# A nanobody against a Gordonia lipoprotein domain

The binder covers a surface of short helices and methionine-rich loops, where oily side chains lie beside polar ones. It belongs to a putative host cell surface-exposed lipoprotein from Gordonia mangrovi that contains an Ltp-like HTH region domain.

The target's sequence: MMGMSKQGLIRQLSSDAGDGFSVKDATVAVNHIEQQGDVDWNAEAVEAGQAYLDMMGMSRSGLIQQLTSDAGDQFTLEQATYAADQLGV

The starting nanobody: QVKLEESGGGLVQAGGSLRLSCAASGSTDNILIMGWFRQAPGKEREFVADINLVFDRTYYADSVKGRFTIYRDNYKNTVYLQMNSLKPEDTAVYYCNARTAHFDEEYWGQGTQVTVSS

Predicted structure:
Amino acid sequence: MMGMSKQGLIRQLSSDAGDGFSVKDATVAVNHIEQQGDVDWNAEAVEAGQAYLDMMGMSRSGLIQQLTSDAGDQFTLEQATYAADQLGV
Amino acid sequence: QVKLEESGGGLVQAGGSLRLSCAASGSTDNILIMGWFRQAPGKEREFVADINLVFDRTYYADSVKGRFTIYRDNYKNTVYLQMNSLKPEDTAVYYCNARTAHFDEEYWGQGTQVTVSS
């Protein structure tokens, strides 16, 4: 997973498929990989946050807002806060 | 600080194609997301598609997925919307939108008319 939140992945799967995934079908698929332990959402948040910081200067609050916002990456506040802490902002 | 200029709108028959362009100028270094919204007469402005410029991830409204493709040209600060299999219900003014890393900054273009005749 290249810096994707749970909700971000659902949105991506349902957006990329032409005739394919509904949001409901994408949710079922992502819930399955989560239940299998195949994804670490905190690690994804750190990866996304690092990419933003590598490309531009961002404050702690700016980074958390980008990681959590509905128009952005849709991480939970807990996940975004974890990422900000790990990245030293 | 950011100026967005749309182009490429026009009149097209149903089933046809158009490509919209949105060129960003000014203070473009902090733009994170660019995209398109549209507004038909008497309706609310609605989301069409956007692209995250850090990850190159794209998102589409259900009404356009499979028909529209958003992409960018890194060298020109320009985002394109390729619109295929156009339908009369796609008739609207299409607006370019940009959101920056500064959470209170969002910019809109002036809009370009797309008209799809049956």
């Amino acid at each position: 997973m290249m810096g994707m939140s749970k909700q971000g992945l659902i949105r991506q799967l349902s957006s990329d498929a032409g005739d394919g995934f509904s949001v409901k079908d994408a949710t079922v698929a992502v819930n399955h990989i989560e239940q299998q332990g195949d994804v670490d959402w905190n690690a994804e948040a750190v990866e996304a946050g690092q990419a933003y910081l590598d490309m531009m200067g961002m404050s702690r609050s700016g980074l958390i807002q980008q990681l959590t916002s509905d128009a952005g990456d849709q991480f939970t506040l807990e996940q975004a806060t974890y990422a900000a802490d790990q990245l030293g902002v | 600080q950011v100026k967005l200029e749309e182009s490429g709108g026009g009149l097209v028959q149903a089933g046809g194609s158009l490509r919209l362009s949105c060129a960003a100028s000014g203070s473009t270094d902090n733009i994170l997301i660019m995209g398109w919204f549209r507004q038909a007469p008497g309706k609310e402005r609605e989301f069409v598609a956007d692209i995250n410029l850090v990850f190159d991830r794209t998102y589409y409204a259900d009404s356009v997925k499979g028909r529209f493709t958003i992409y960018r040209d890194n060298y020109k600060n320009t985002v394109y919307l390729q619109m295929n299999s156009l339908k009369p219900e796609d008739t609207a003014v299409y607006y370019c939108n940009a959101r920056t890393a500064h959470f209170d900054e969002e910019y809109w273009g002036q809009g370009t008319q797309v008209t799809v005749s049956s």

Residues are numbered sequentially along each chain, not by an antibody scheme. All structures and changes in binding here are predictions, with nothing measured at the bench. Each mutant carries one or two swaps in the binder and is compared with the incumbent, the best design so far.

## CDR2 and CDR1

What happens if Arg57 in CDR2 goes to Leu? Computed binding goes down sharply, and the mutant finds no reliable pose. The arginine lies against target Met4 and hydrogen-bonds to the backbone of target Met2. Leucine is shorter and cannot donate that bond, which may explain the loss.

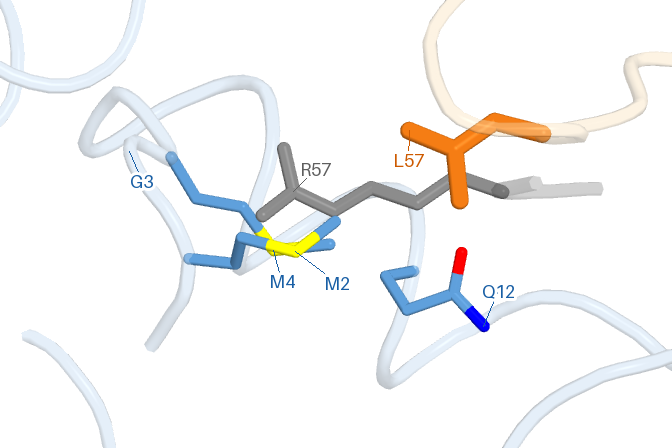
Arg57 to Leu near target Met2, Gly3, Met4 and Gln12, with the old side chain gray, the new one orange and the target blue. These views use one predicted model apiece and draw its polar contacts as dashes; the discussion ignores those that don't recur across predictions.

Does Ile33 to Ser, in CDR1, make a difference? Computed binding stays about level. Isoleucine only grazes target Gln66 and Ala71, and serine makes no lasting contact, so there seems little to lose. The starting design remains the incumbent.

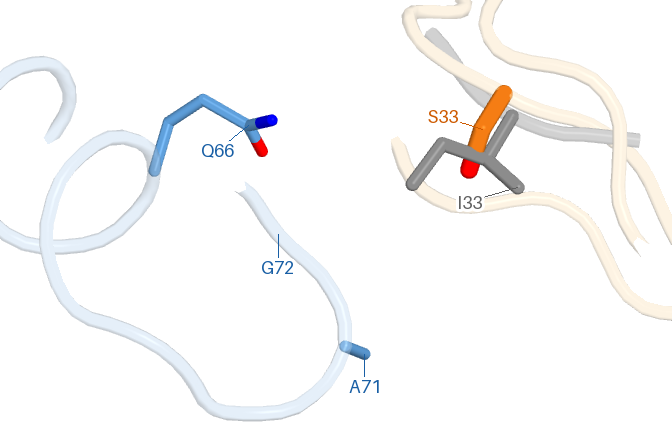
Ile33 to Ser beside target Gln66, Ala71 and Gly72.

What about Asn30 to Ser in CDR1, together with Leu53 to Asp in CDR2? Computed binding goes down steeply, leaving no dependable pose. Asn30 just brushes target Met56 and Leu53 has no stable contact, so the contacts do not explain this result.

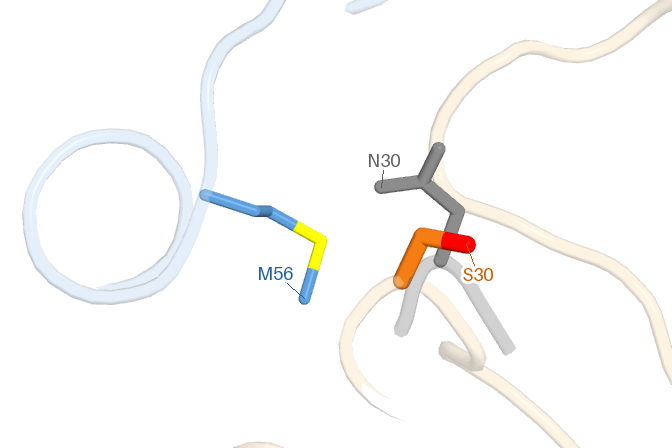
Asn30 to Ser near target Met56.

And Leu32 to Ala in CDR1, with Asp50 to Phe in CDR2? Again computed binding goes far down, and the pose is uncertain. Leu32 nestles against target Tyr52, Met56 and Gln66, a space alanine would fill poorly. Asp50 has no consistent contact here, but phenylalanine adds bulk and removes a charge. Either swap could be responsible.

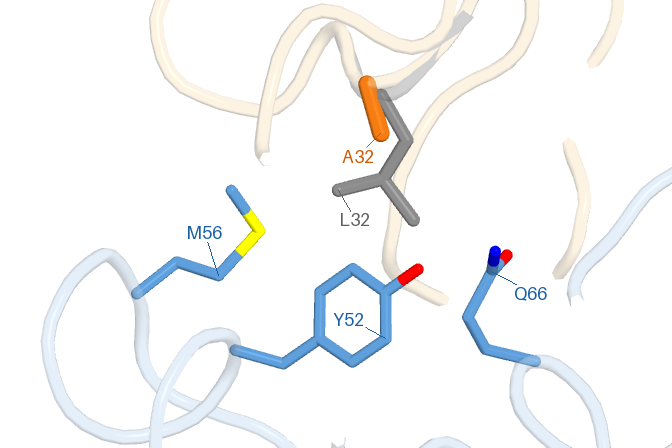
Leu32 to Ala, laid onto the earlier design's pose, with target Tyr52, Met56 and Gln66.

## The methionine loop and the area around target Arg11

What does Ala101 to Ser do in CDR3? Computed binding goes up, and this mutant becomes the incumbent. Alanine skims target Met56 and Met58, whereas serine rests against both. Binder Phe103 also gains contact with target Ser61, and the backbone of binder Asp104 bonds to target Gln65. The small added hydroxyl may help CDR3 settle as a whole.

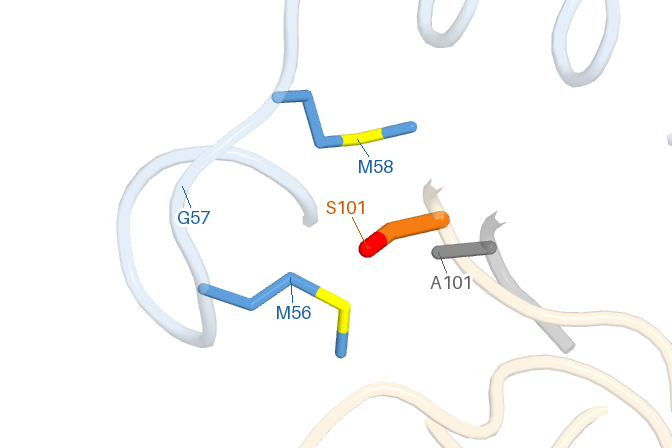
Ala101 to Ser beside target Met56, Gly57 and Met58.

With Ser101 in place, how does Ile33 to Val fare alongside Tyr59 to Phe in CDR2? Computed binding goes down. Ile33 lightly touches target Gln66, Ala71 and Gly72, while valine reaches only Gln66. Tyr59 lies on target Arg11 and Gln12, hydrogen-bonding to the latter, while phenylalanine keeps only Arg11. Binder Arg99 gains a bond to target Gln66, but the incumbent's salt bridge from binder Asp50 to target Arg11 disappears. The two swaps' effects cannot be separated.

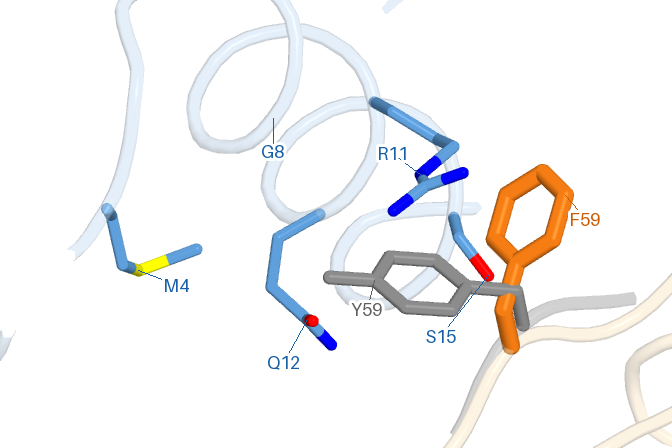
Tyr59 to Phe among target Met4, Gly8, Arg11, Gln12 and Ser15.

Suppose Asp50 goes to Glu, keeping its charge? Computed binding goes down a long way. The salt bridge gives way to glancing contact with target Arg11 and Ala71, and the new contacts of binder Phe103 and Asp104 vanish. One extra methylene probably puts the carboxylate in the wrong place.

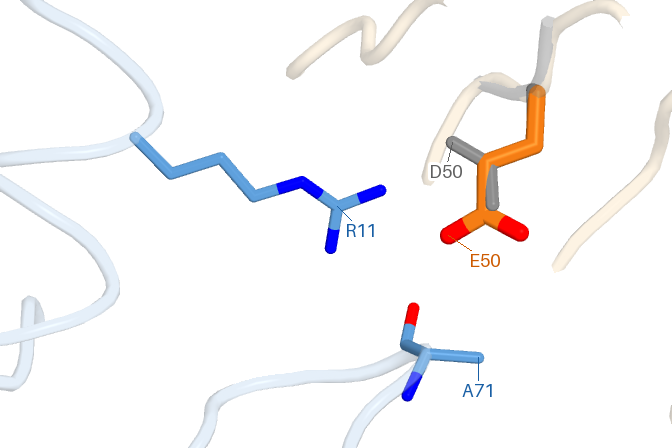
Asp50 to Glu with target Arg11 and Ala71.

How about Ile33 to Leu, its isomer? Computed binding goes down. Leucine loses the light touches on target Gln66, Ala71 and Gly72. Binder Ser101 gains a bond to the backbone of target Gly57, but the Asp50 salt bridge goes, as do the recent gains at Phe103 and Asp104. Since serine was tolerated here earlier, leucine's shape disturbing its neighbours is a likelier cause than lost direct contact.

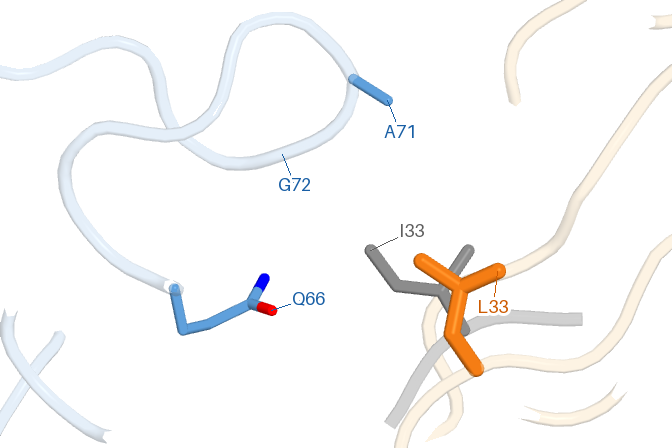
Ile33 to Leu beside target Gln66, Ala71 and Gly72.

## Around target Tyr52 and Gln65

What follows from Asn52 to Asp in CDR2? Computed binding goes down heavily, with no trustworthy pose. The binder's asparagine hydrogen-bonds to the target's Tyr52. Aspartate is nearly the same size but cannot donate a hydrogen bond, and its charge may be unwelcome near target Asp73.

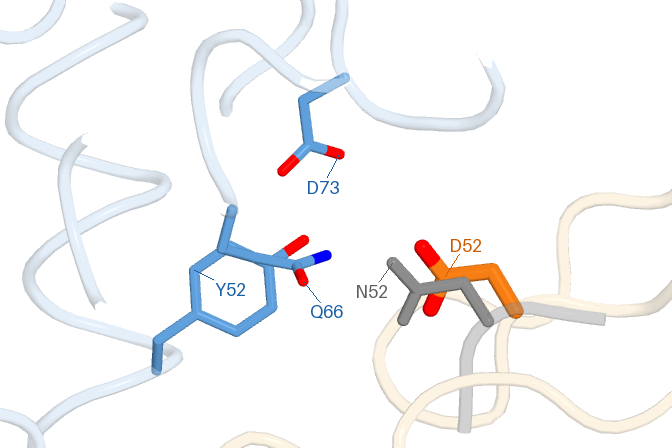
Asn52 to Asp with target Tyr52, Gln66 and Asp73.

Does the side chain matter when Asp104 in CDR3 goes to Ile? It does: computed binding goes far down. Aspartate bonds to target Gln65 through its backbone, yet isoleucine holds no contact at all. Binder Phe103 leaves target Ser61, though framework Lys65 gains contact with target Ser15. The side chain may help set the loop's shape.

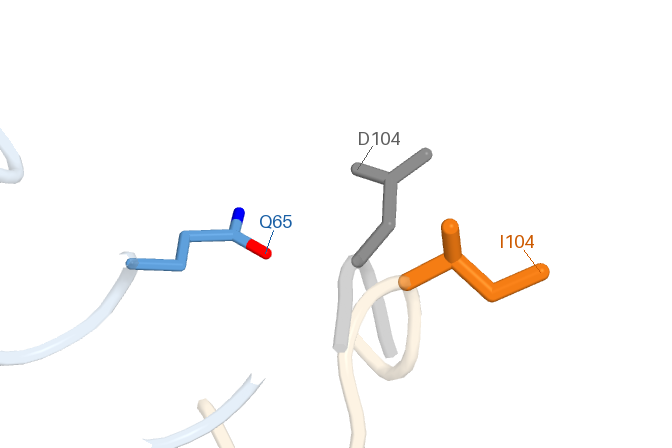
Asp104 to Ile near target Gln65.

What if CDR2 takes both Phe55 to Pro and Arg57 to Lys? Computed binding goes down drastically, and no convincing pose emerges. Phe55 covers target Ala48, Ala51 and Tyr52, which proline could hardly do. Lysine keeps the charge but lacks the guanidinium of arginine, the residue that bonds to target Met2. Both are plausible causes.

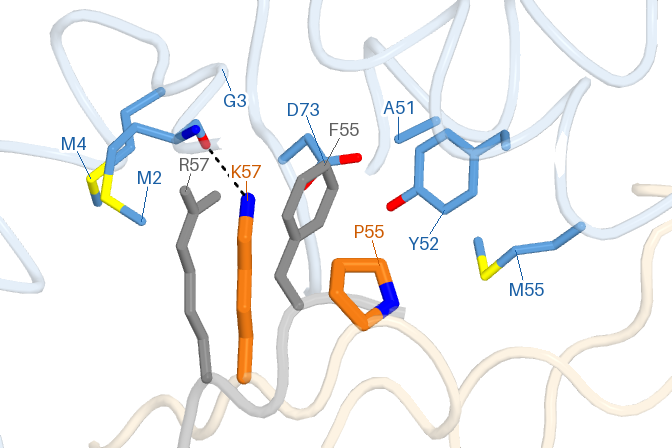
Phe55 to Pro and Arg57 to Lys, with target Met2, Gly3, Met4, Ala51, Tyr52, Met55 and Asp73.

And Ile31 to Gly in CDR1, paired with Ser101 to Leu? Computed binding goes down by a wide margin. Glycine gives up a faint contact with target Met56, while leucine keeps target Met56 and Met58 and adds Gln66. Binder Lys65 meets target Ser15 and binder Arg99 bonds to target Gln66, but the Asp50 salt bridge, the Phe103 contact with target Ser61 and the Asp104 bond all go. Leucine may crowd CDR3, or glycine may loosen CDR1.

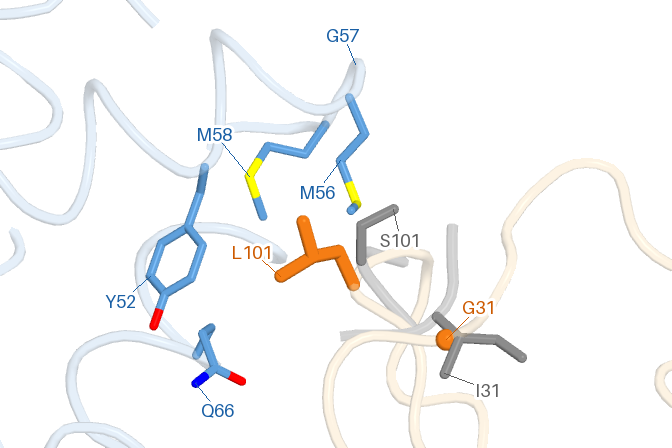
Ile31 to Gly and Ser101 to Leu, with target Tyr52, Met56, Gly57, Met58 and Gln66.

Where does Leu32 to Ile lead? Computed binding goes up, making this the incumbent. Both residues sit against target Tyr52, Met56 and Gln66, and the only gain is distant, between binder Lys65 and target Ser15. Branching nearer the backbone may improve the fit, but the contacts do not show why.

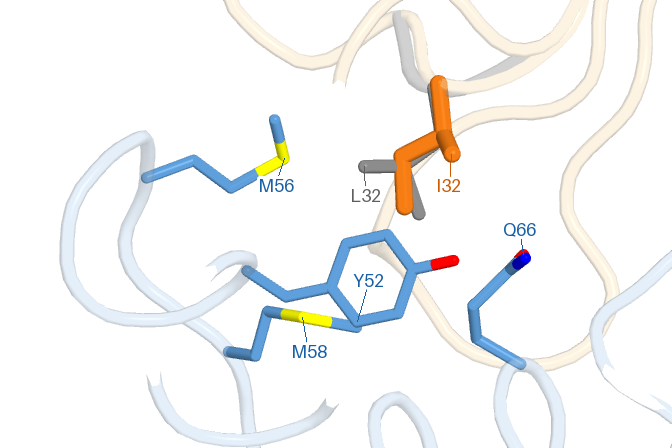
Leu32 to Ile against target Tyr52, Met56, Met58 and Gln66.

With Ile32 and Ser101 carried forward, what comes of Asp104 to Asn? Computed binding goes down. Asparagine touches target Gln65 without the backbone bond, and binder Phe103 loses both target Ser61 and Gln65. Even this close mimic disrupts the contacts, suggesting that the carboxylate helps position the loop.

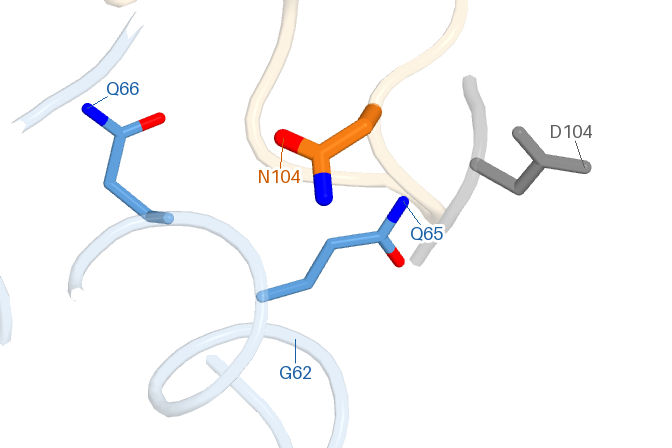
Asp104 to Asn near target Gly62, Gln65 and Gln66.

What about Tyr59 to Leu, with Phe103 to Pro in CDR3? Computed binding goes up, and the pair joins the incumbent. Leucine stays against target Arg11 and Gln12 without tyrosine's hydrogen bond, so that bond appears dispensable. Proline keeps target Ser61 and trades Gln65 for Gly62, while binder Asp104 adds a second bond to target Gln65. Proline may stiffen the loop usefully, but neither swap is tested alone.

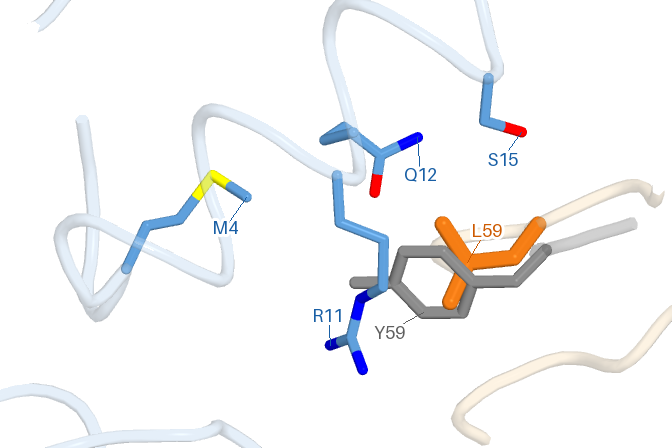
Tyr59 to Leu with target Met4, Arg11, Gln12 and Ser15.

How does Phe55 to Leu do with Asp104 to Lys? Computed binding goes down sharply. Leucine keeps target Tyr52 but loses Ala48 and Ala51. Lysine reverses the charge and retains only the backbone bond to target Gln65. Each swap sheds contacts, so either may contribute.

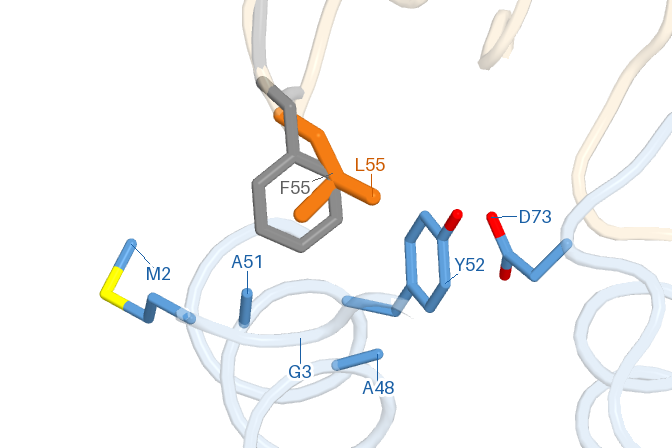
Phe55 to Leu with target Met2, Gly3, Ala48, Ala51, Tyr52 and Asp73.

## The whole interface

The best design carries Leu32 to Ile, Tyr59 to Leu, Ala101 to Ser and Phe103 to Pro. Its computed binding is far above the start's, and its interface is predicted with confidence.

Its sequence: QVKLEESGGGLVQAGGSLRLSCAASGSTDNIIIMGWFRQAPGKEREFVADINLVFDRTLYADSVKGRFTIYRDNYKNTVYLQMNSLKPEDTAVYYCNARTSHPDEEYWGQGTQVTVSS

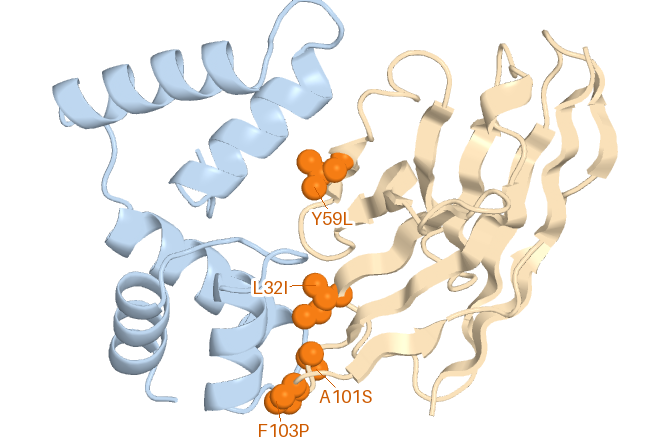
The final complex, with the target pale blue, the binder pale orange and the changed side chains as orange spheres.

What does this target want? The predictions favor hydrophobic cover around its Tyr52, supplied by binder Ile32, Val54 and the aromatic Phe55, with neutral Asn52 providing a hydrogen bond. They favor binder Arg57 at the target's N-terminal methionines, and a small serine at binder position 101 against target Met56 and Met58. Binder Leu59 and Pro103 are favored as a pair, with Asp104 bonding to target Gln65. Binder Thr58, Tyr60 and Lys65, never varied, hold target Gln12, Ser15 and Ser14 through bonds involving backbone atoms.

In the binder, the predictions argue against leucine at 33 or 57, a charge at 52, and replacing Asp104. They also disfavor lengthening Asp50, although its salt bridge is not among the final design's main contacts. On this surface, even a swap to a close chemical relative can be costly.